Engineer: The target is flavodoxin from Litoribrevibacter: MANITVVYGSVRGNAKTVAETATQLLNTLGHKAELVENPTAALLQSPEMDALLICTSTTGQGDIPQNLVGLYIDIQDKFPMMTNKKAGIIALGDSSYPNFCGAGEKFEELMYELQCGSVSRVTVDATETTQPMADAEPWLKEWATTL

The starting nanobody, numbered sequentially along its chain, is: QVQLQESGGGLVQAGGSLRLSCAASERLSSSEYMGWFRQGPGKEREFAAAINISTGNTYYADSVKGRFTISRDNDKNTVYLQMNSLKPDDTAVYYCAALPAPSSDEEERRKRRVYWGQGTQVTVSS

Backbone model:
């Protein structure tokens, strides 16, 4: 059992829905997962948090969605080390655009810079599915076994 | 190192408006994001608004969305925060922030940090 913080960044609500469903699945799998609406850099340093799951879209210009820009800047300011913690990223994108998983890539790079103990990312292509959680679910189940 | 100077704070009645300015000592294009954070009495500094300098995209905290508008003037190296429909809960010191543009040089990326202004007080009376 791991204490998991779930955060999301959404353009049109899809990443929020994925984050809510992922939180429920992780709890069903025997973890303690909590969705946090307005995360801060201090949350990443909490001794009660074992893992961070980031569910994020990318804007059409390859940028970070609105809910996560504040966190992205806050992390760069406070540099909260995540030594021995695990990070997972569910990146939602539209492959008809270049750099369609740019937000996920930016957060993945940050997790490595914070010395996160492991970082894993799955990409879900919005052009290929109407049910992005179904595409992410096999990865999420496997990721949950590593916690 | 960029220097940031805020102005435009003050005392205003609830429902009123203020416009904050943040003048940068360098071109705005030296930054990936510029924006505003605020710190109310007894609270931690929190995000209010940001603009991505290269794309022009704007971002807002839920508590200010629809009431605050961030904008910029590249020629004046200045970022603005138009604050409308002000509430007593908006009372805070407002800090301008700049996140430098990412560098392909790994050494410079590791030195990347947020730059802050000195802050400007906004007080909203009921």
């Amino acid at each position: 059992m791991a204490n998991i913080t779930v955060v999301y960044g959404s353009v049109r609500g899809n990443a929020k829905t994925v984050a809510e469903t992922a939180t429920q699945l992780l709890n069903t799998l025997g973890h303690k997962a909590e969705l946090v609406e307005n995360p801060t850099a201090a949350l990443l340093q909490s001794p009660e948090m074992d893992a961070l799951l980031i569910c994020t879209s990318t804007t059409g210009q390859g940028d970070i969605p609105q809910n996560l820009v504040g966190l992205y800047i806050d992390i760069q300011d406070k540099f909260p080390m995540m030594t021995n913690k695990k990070a997972g990223i569910i990146a939602l994108g539209d492959s008809s655009y270049p750099n369609f998983c740019g937000a996920g890539e930016k957060f993945e790079e940050l997790m490595y810079e914070l010395q996160c103990g492991s970082v894993s990312r799955v990409t879900v292509d919005a052009t290929e599915t109407t049910q992005p959680m179904a595409d992410a679910e096999p990865w999420l189940k496997e990721w949950a076994t590593t916690l | 190192q960029v220097q940031l100077q805020e102005s435009g704070g003050g005392l205003v009645q609830a429902g009123g408006s203020l416009r904050l300015s943040c003048a940068a000592s360098e071109r705005l294009s030296s930054s990936e994001y510029m924006g505003w954070f605020r710190q109310g009495p007894g609270k931690e500094r929190e995000f209010a608004a940001a603009i991505n300098i290269s794309t022009g995209n704007t971002y807002y905290a839920d508590s200010v969305k629809g009431r605050f508008t961030i904008s910029r003037d590249n020629d004046k190296n200045t970022v603005y925060l138009q604050m409308n429909s002000l509430k007593p809960d908006d009372t805070a010191v407002y800090y301008c922030a700049a996140l430098p543009a990412p560098s392909s040089d790994e050494e410079e990326r590791r030195k990347r940090r947020v730059y802050w202004g000195q802050g400007t007080q906004v007080t909203v009376s009921s």

Analyst: Every structure and binding outcome here comes from computation, not experiment.

Engineer: The first variant combines Y33S, T55L, Y59F and R113W. Tyr33 in CDR1 and Tyr59 in CDR2 hydrogen-bond to target Asp63 and pack against target Val69, while Thr55 and Arg113 only graze the target. How does it fare?

Analyst: It is far less likely to bind, by the model, and has no reliable pose. Removing both tyrosine hydroxyls may leave target Asp63 short of partners, though no substitution is isolated.

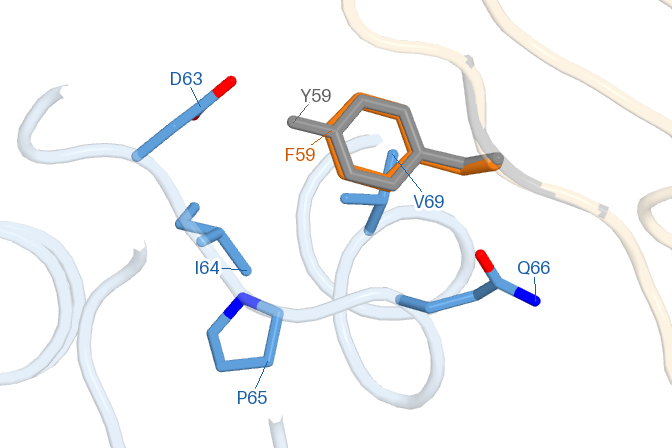
Y59F, laid onto the earlier pose near target Asp63, Gln66 and Val69, with the old side chain gray, the new one orange and target residues blue. Throughout, dashed lines are the polar contacts of just the one model drawn; the discussion ignores those that don't recur across predictions.

Engineer: What about S31I, N57S, E106R and K111R? Only Asn57, in CDR2, has a steady contact, a hydrogen bond to target Gln61.

Analyst: Together they are predicted to boost binding, and this becomes the running best. Ser57 keeps that bond, and Arg106 in CDR3 forms a salt bridge with target Glu109. Binder Tyr33 and Arg112 gain hydrogen bonds to target Lys106 and Tyr72, respectively. These polar links may explain the gain, but the credit belongs to the set.

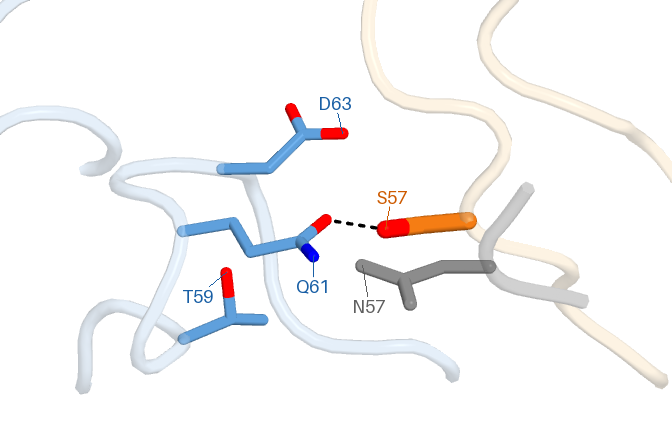
N57S beside target Thr59, Gln61 and Asp63.

Engineer: And L99P? Leu99 in CDR3 rests against target Tyr72 and Gln76.

Analyst: That is expected to hurt badly, leaving no dependable pose. Proline probably sacrifices leucine's reach to the target helix and may distort the loop.

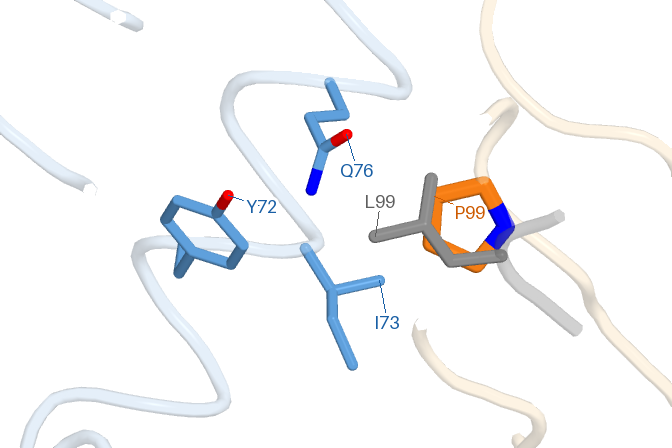
L99P near target Tyr72, Ile73 and Gln76.

Engineer: Take A50G, S57P, L99F and R109S. Ala50 brushes target Val69 and Ile73, Ser57 bonds to target Gln61, Leu99 meets the helix, and Arg109 pairs with target Glu109 and Glu113.

Analyst: These are predicted to destabilize the complex severely, and the placement is uncertain. Lost polar partners or crowding at position 99 could be responsible.

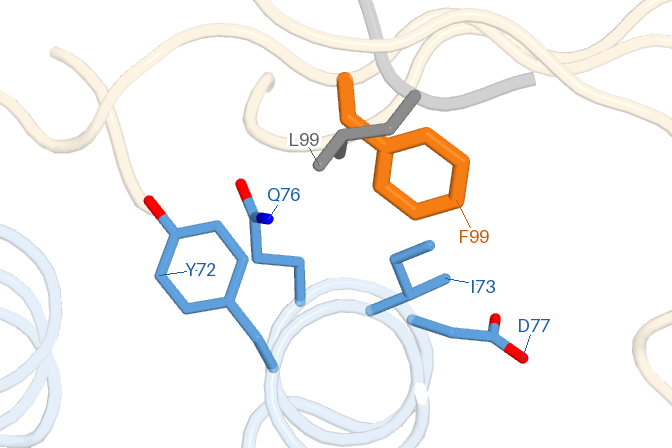
L99F near target Tyr72, Ile73, Gln76 and Asp77.

Engineer: How about Y33D, T58S, R112L and V114H? Tyr33 bonds to target Asp63 and Lys106, Thr58 skims target Gln66, Arg112 bonds to target Tyr72, and Val114 in CDR3 packs on target Ile73, Gln76 and Asp77.

Analyst: The combination is predicted to be very damaging, with no trustworthy pose. One plausible cause is replacing the ring at position 33 with an acid near target Asp63.

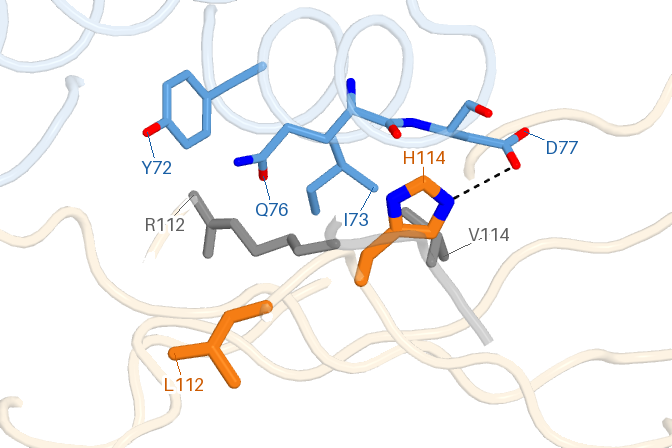
V114H and R112L near target Tyr72, Ile73, Gln76 and Asp77.

Engineer: Y33E, Y59T and V114R change both tyrosines that bond to target Asp63, plus the valine against target Ile73. What happens?

Analyst: Predicted binding diminishes sharply, and no clear pose emerges. Charged side chains probably suit the hydrophobic patch around target Ile73 poorly, and threonine lacks tyrosine's reach.

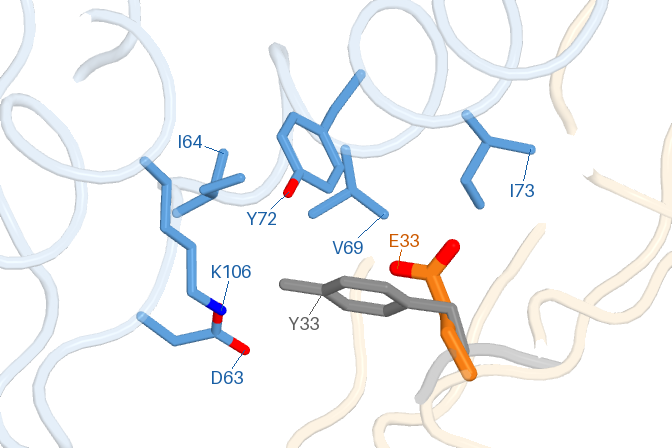
Y33E, laid onto the earlier pose near target Asp63, Val69, Tyr72 and Ile73.

Engineer: Consider T55S, R109K and R112K. Thr55 lightly touches target Gln61, Arg109 pairs with target Glu109 and Glu113, and Arg112 bonds to target Tyr72.

Analyst: They are predicted to be tolerated, with little change, so the running best stays. The lysines lose those links, and Tyr33 loses its bond to target Lys106, suggesting that these contacts are dispensable.

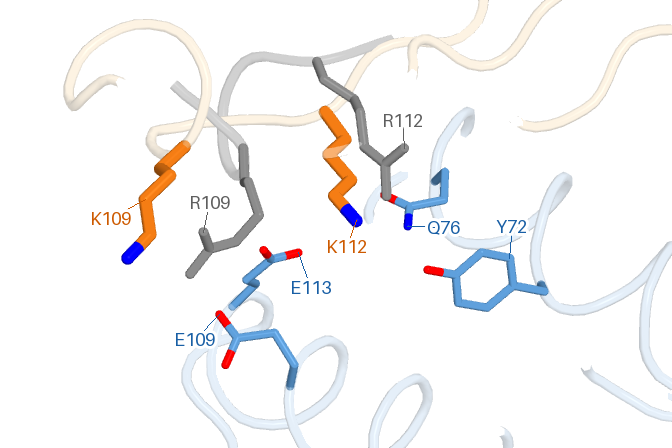
R109K and R112K near target Tyr72, Glu109 and Glu113.

Engineer: What of S54A, S57N, R106E and E108A? Ser57 bonds to target Gln61 and Arg106 pairs with target Glu109, while the others have no steady contact.

Analyst: This variant is about as likely to bind, by the model, and is not kept. The salt bridge at position 106 disappears, but Asn57 and Thr55 now bond to target Asp63, which may compensate.

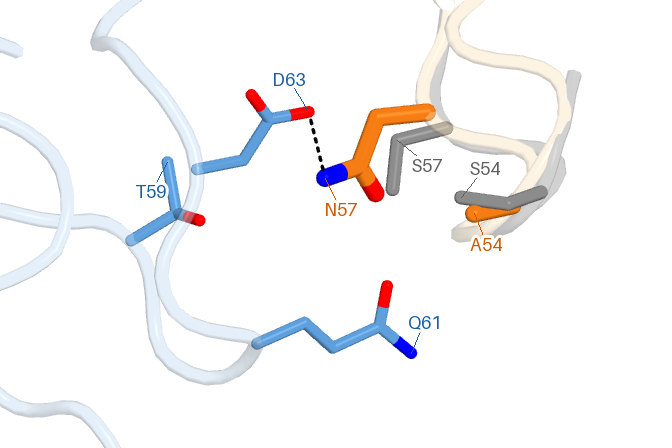
S57N and S54A near target Gln61 and Asp63.

Engineer: Then N52S, T58D, L99Y and R106S? Asn52 in CDR2 bonds to target Asp63, Thr58 grazes target Gln66, Leu99 lies on target Tyr72 and Gln76, and Arg106 pairs with target Glu109.

Analyst: They are expected to hurt greatly, and no convincing pose remains. Shortening a partner of target Asp63 and enlarging position 99 are both plausible causes.

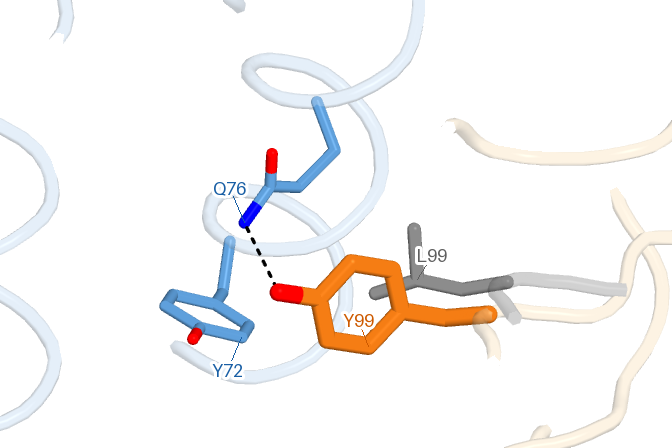
L99Y beside target Tyr72 and Gln76.

Engineer: What does Y33F do alone? The tyrosine bonds to target Asp63 and Lys106 and covers target Val69, Tyr72 and Ile73.

Analyst: It is predicted to diminish binding. Phenylalanine keeps the hydrophobic packing but loses both hydrogen bonds, so the hydroxyl appears to matter in its own right.

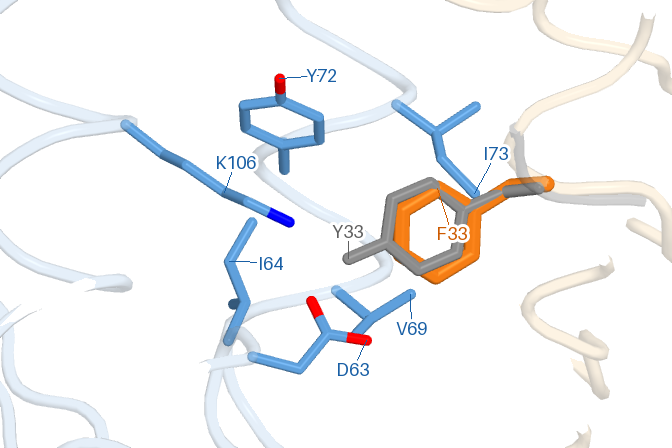
Y33F near target Asp63, Val69, Tyr72, Ile73 and Lys106.

Engineer: And R113N? This CDR3 arginine only brushes target Gln76 and Phe79.

Analyst: That substitution is predicted to stabilize the complex and joins the running best. Asn113 makes no steady contact, but Arg111 now bonds to the backbone of target Asp77 and packs against target Phe79, while Arg109 lets go of target Glu113. The smaller neighbor may give Arg111 room to settle.

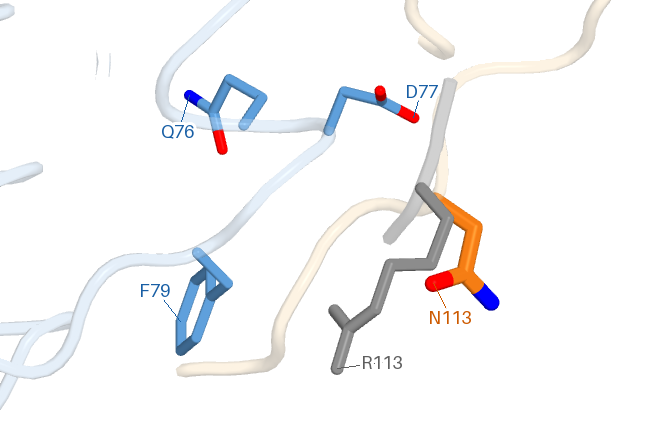
R113N near target Gln76, Asp77 and Phe79.

Engineer: How do N52I, S104G, R106E and R111K fare? Asn52 bonds to target Asp63, and Arg111 holds target Asp77 and Phe79. Neither Ser104 nor, by now, Arg106 has a steady contact.

Analyst: Binding is much less likely, by the model. Ile52 touches target Asp63 without bonding, Tyr33 loses its hydrogen bonds, and Lys111 disengages. A hydrophobic group probably suits that carboxylate poorly, though the loss at position 111 may also count.

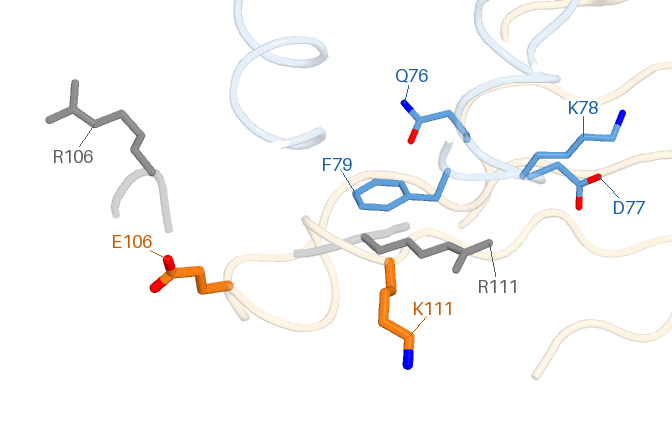
R111K and R106E near target Asp77 and Phe79.

Engineer: Suppose we take Y33W, S57Y and V114M. Tyr33 spans target Asp63 and the hydrophobic patch, Ser57 bonds to target Gln61, and Val114 sits against target Ile73, Gln76 and Asp77.

Analyst: These are predicted to destabilize the complex greatly, without a settled pose. All are larger, so crowding is plausible, and tryptophan also lacks the hydroxyl.

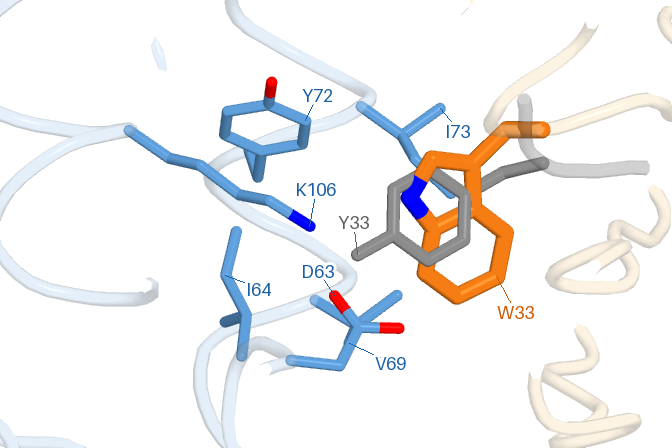
Y33W near target Asp63, Val69, Tyr72 and Ile73.

Engineer: What about Y33R, L99F and V114L? All three original residues pack against the helix carrying target Tyr72 and Ile73, and Tyr33 also bonds to target Asp63.

Analyst: The set is predicted to be highly damaging. Arg33 forms a salt bridge with target Asp63 but gives up the ring's packing. Phe99 leaves target Tyr72, Leu114 leaves target Ile73, and binder Tyr60, Arg111 and Arg112 lose hydrogen bonds. A charge pair apparently cannot offset the disturbed fit.

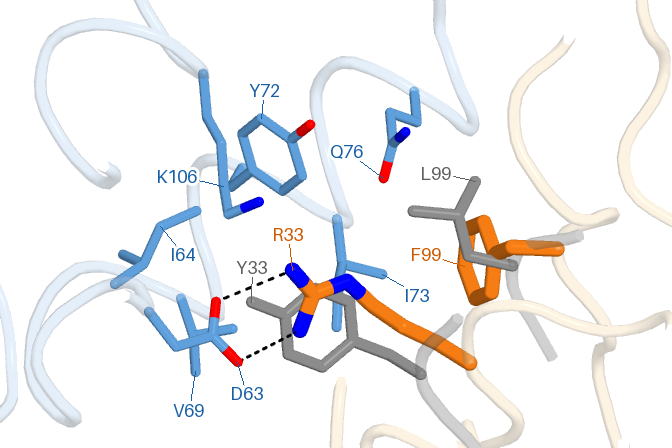
Y33R and L99F near target Asp63, Tyr72, Ile73 and Gln76.

Engineer: And S54G, T58P and E108R? Thr58 in CDR2 skims target Gln66, and the others make no steady contact.

Analyst: They are expected to help and are carried into the running best. No contact is gained, and Tyr33 loses its bond to target Lys106, so contacts do not explain the result. Loop shape or added positive charge near an acidic target might contribute.

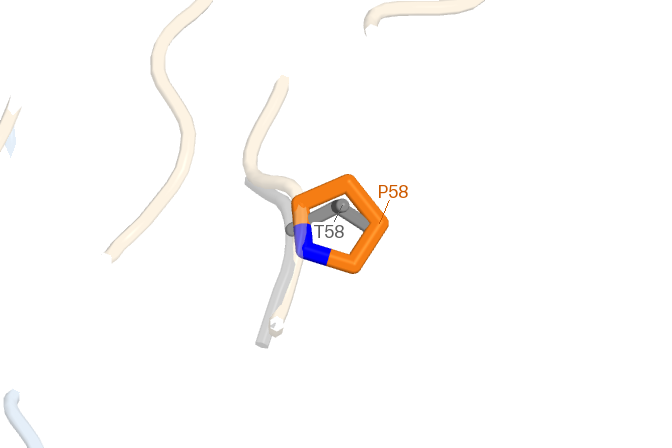
T58P, with no target residue close enough to draw.

Engineer: How about E32G, Y33F and S57H? Glu32 in CDR1 forms a salt bridge with target Lys106, Tyr33 bonds to target Asp63, and Ser57 bonds to target Gln61.

Analyst: Predicted binding diminishes steeply. All three polar links vanish, although Phe33 still packs. The drop exceeds that from Y33F alone in an earlier design, suggesting that the other substitutions add to the cost.

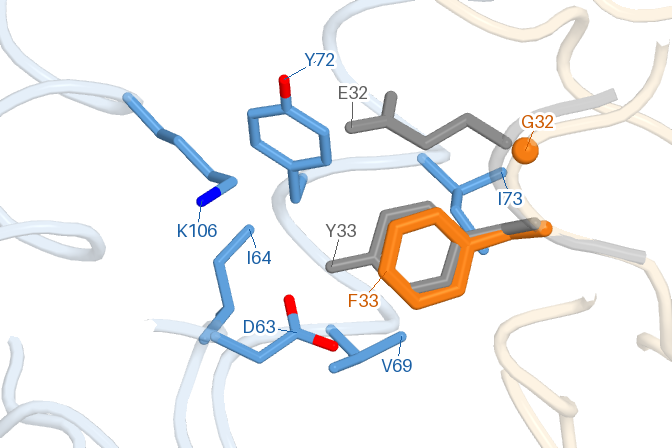
Y33F and E32G near target Asp63, Tyr72 and Lys106.

Engineer: What does R111W do? Arg111 bonds to the backbone of target Asp77 and lies against target Phe79.

Analyst: It is expected to hurt a great deal. Trp111 holds no steady contact, probably because its rigid ring cannot match arginine's flexible reach and hydrogen bonding.

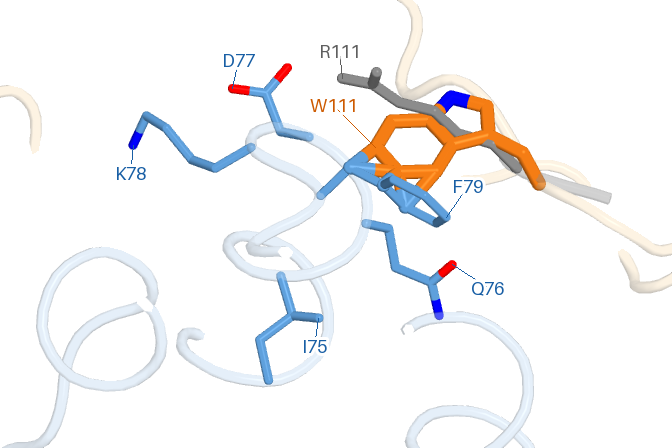
R111W near target Gln76, Asp77, Lys78 and Phe79.

Engineer: Which design is best overall?

Analyst: The one carrying S31I, S54G, N57S, T58P, E106R, E108R, K111R and R113N. It has a confidently modelled interface and is far more likely to bind than the start, by the model: QVQLQESGGGLVQAGGSLRLSCAASERLSSIEYMGWFRQGPGKEREFAAAINIGTGSPYYADSVKGRFTISRDNDKNTVYLQMNSLKPDDTAVYYCAALPAPSSDRERRRRRNVYWGQGTQVTVSS

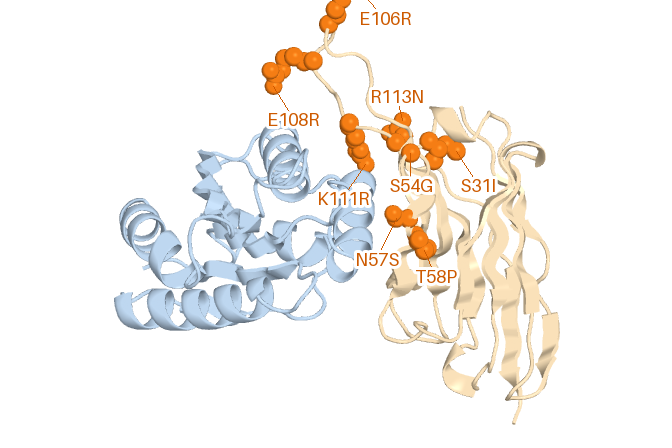
The final complex, with the target pale blue, the binder pale orange and side chains that differ from the start as orange spheres.

Engineer: What does this target want from a binder?

Analyst: The predictions favor hydrogen-bond donors around target Asp63, supplied by binder Tyr33, Asn52 and Tyr59, with a small polar residue at position 57 near target Gln61. Beside these, they favor close packing on the helix from target Val69 to Asp77, through Tyr33, Leu99, Val114 and framework Phe37, Phe47 and Trp116. At the edges, Arg111 reaches target Asp77 and Phe79, apparently aided by the smaller Asn113, and Glu32 pairs with target Lys106.

Single substitutions give the firmest guidance: keep the hydroxyl of Tyr33, and avoid proline at position 99 and tryptophan at 111. Combined variants also argue against charge at 33, extra bulk at 99 or 114, and a hydrophobic residue at 52. Salt bridges to target Glu109 and Glu113 appear optional.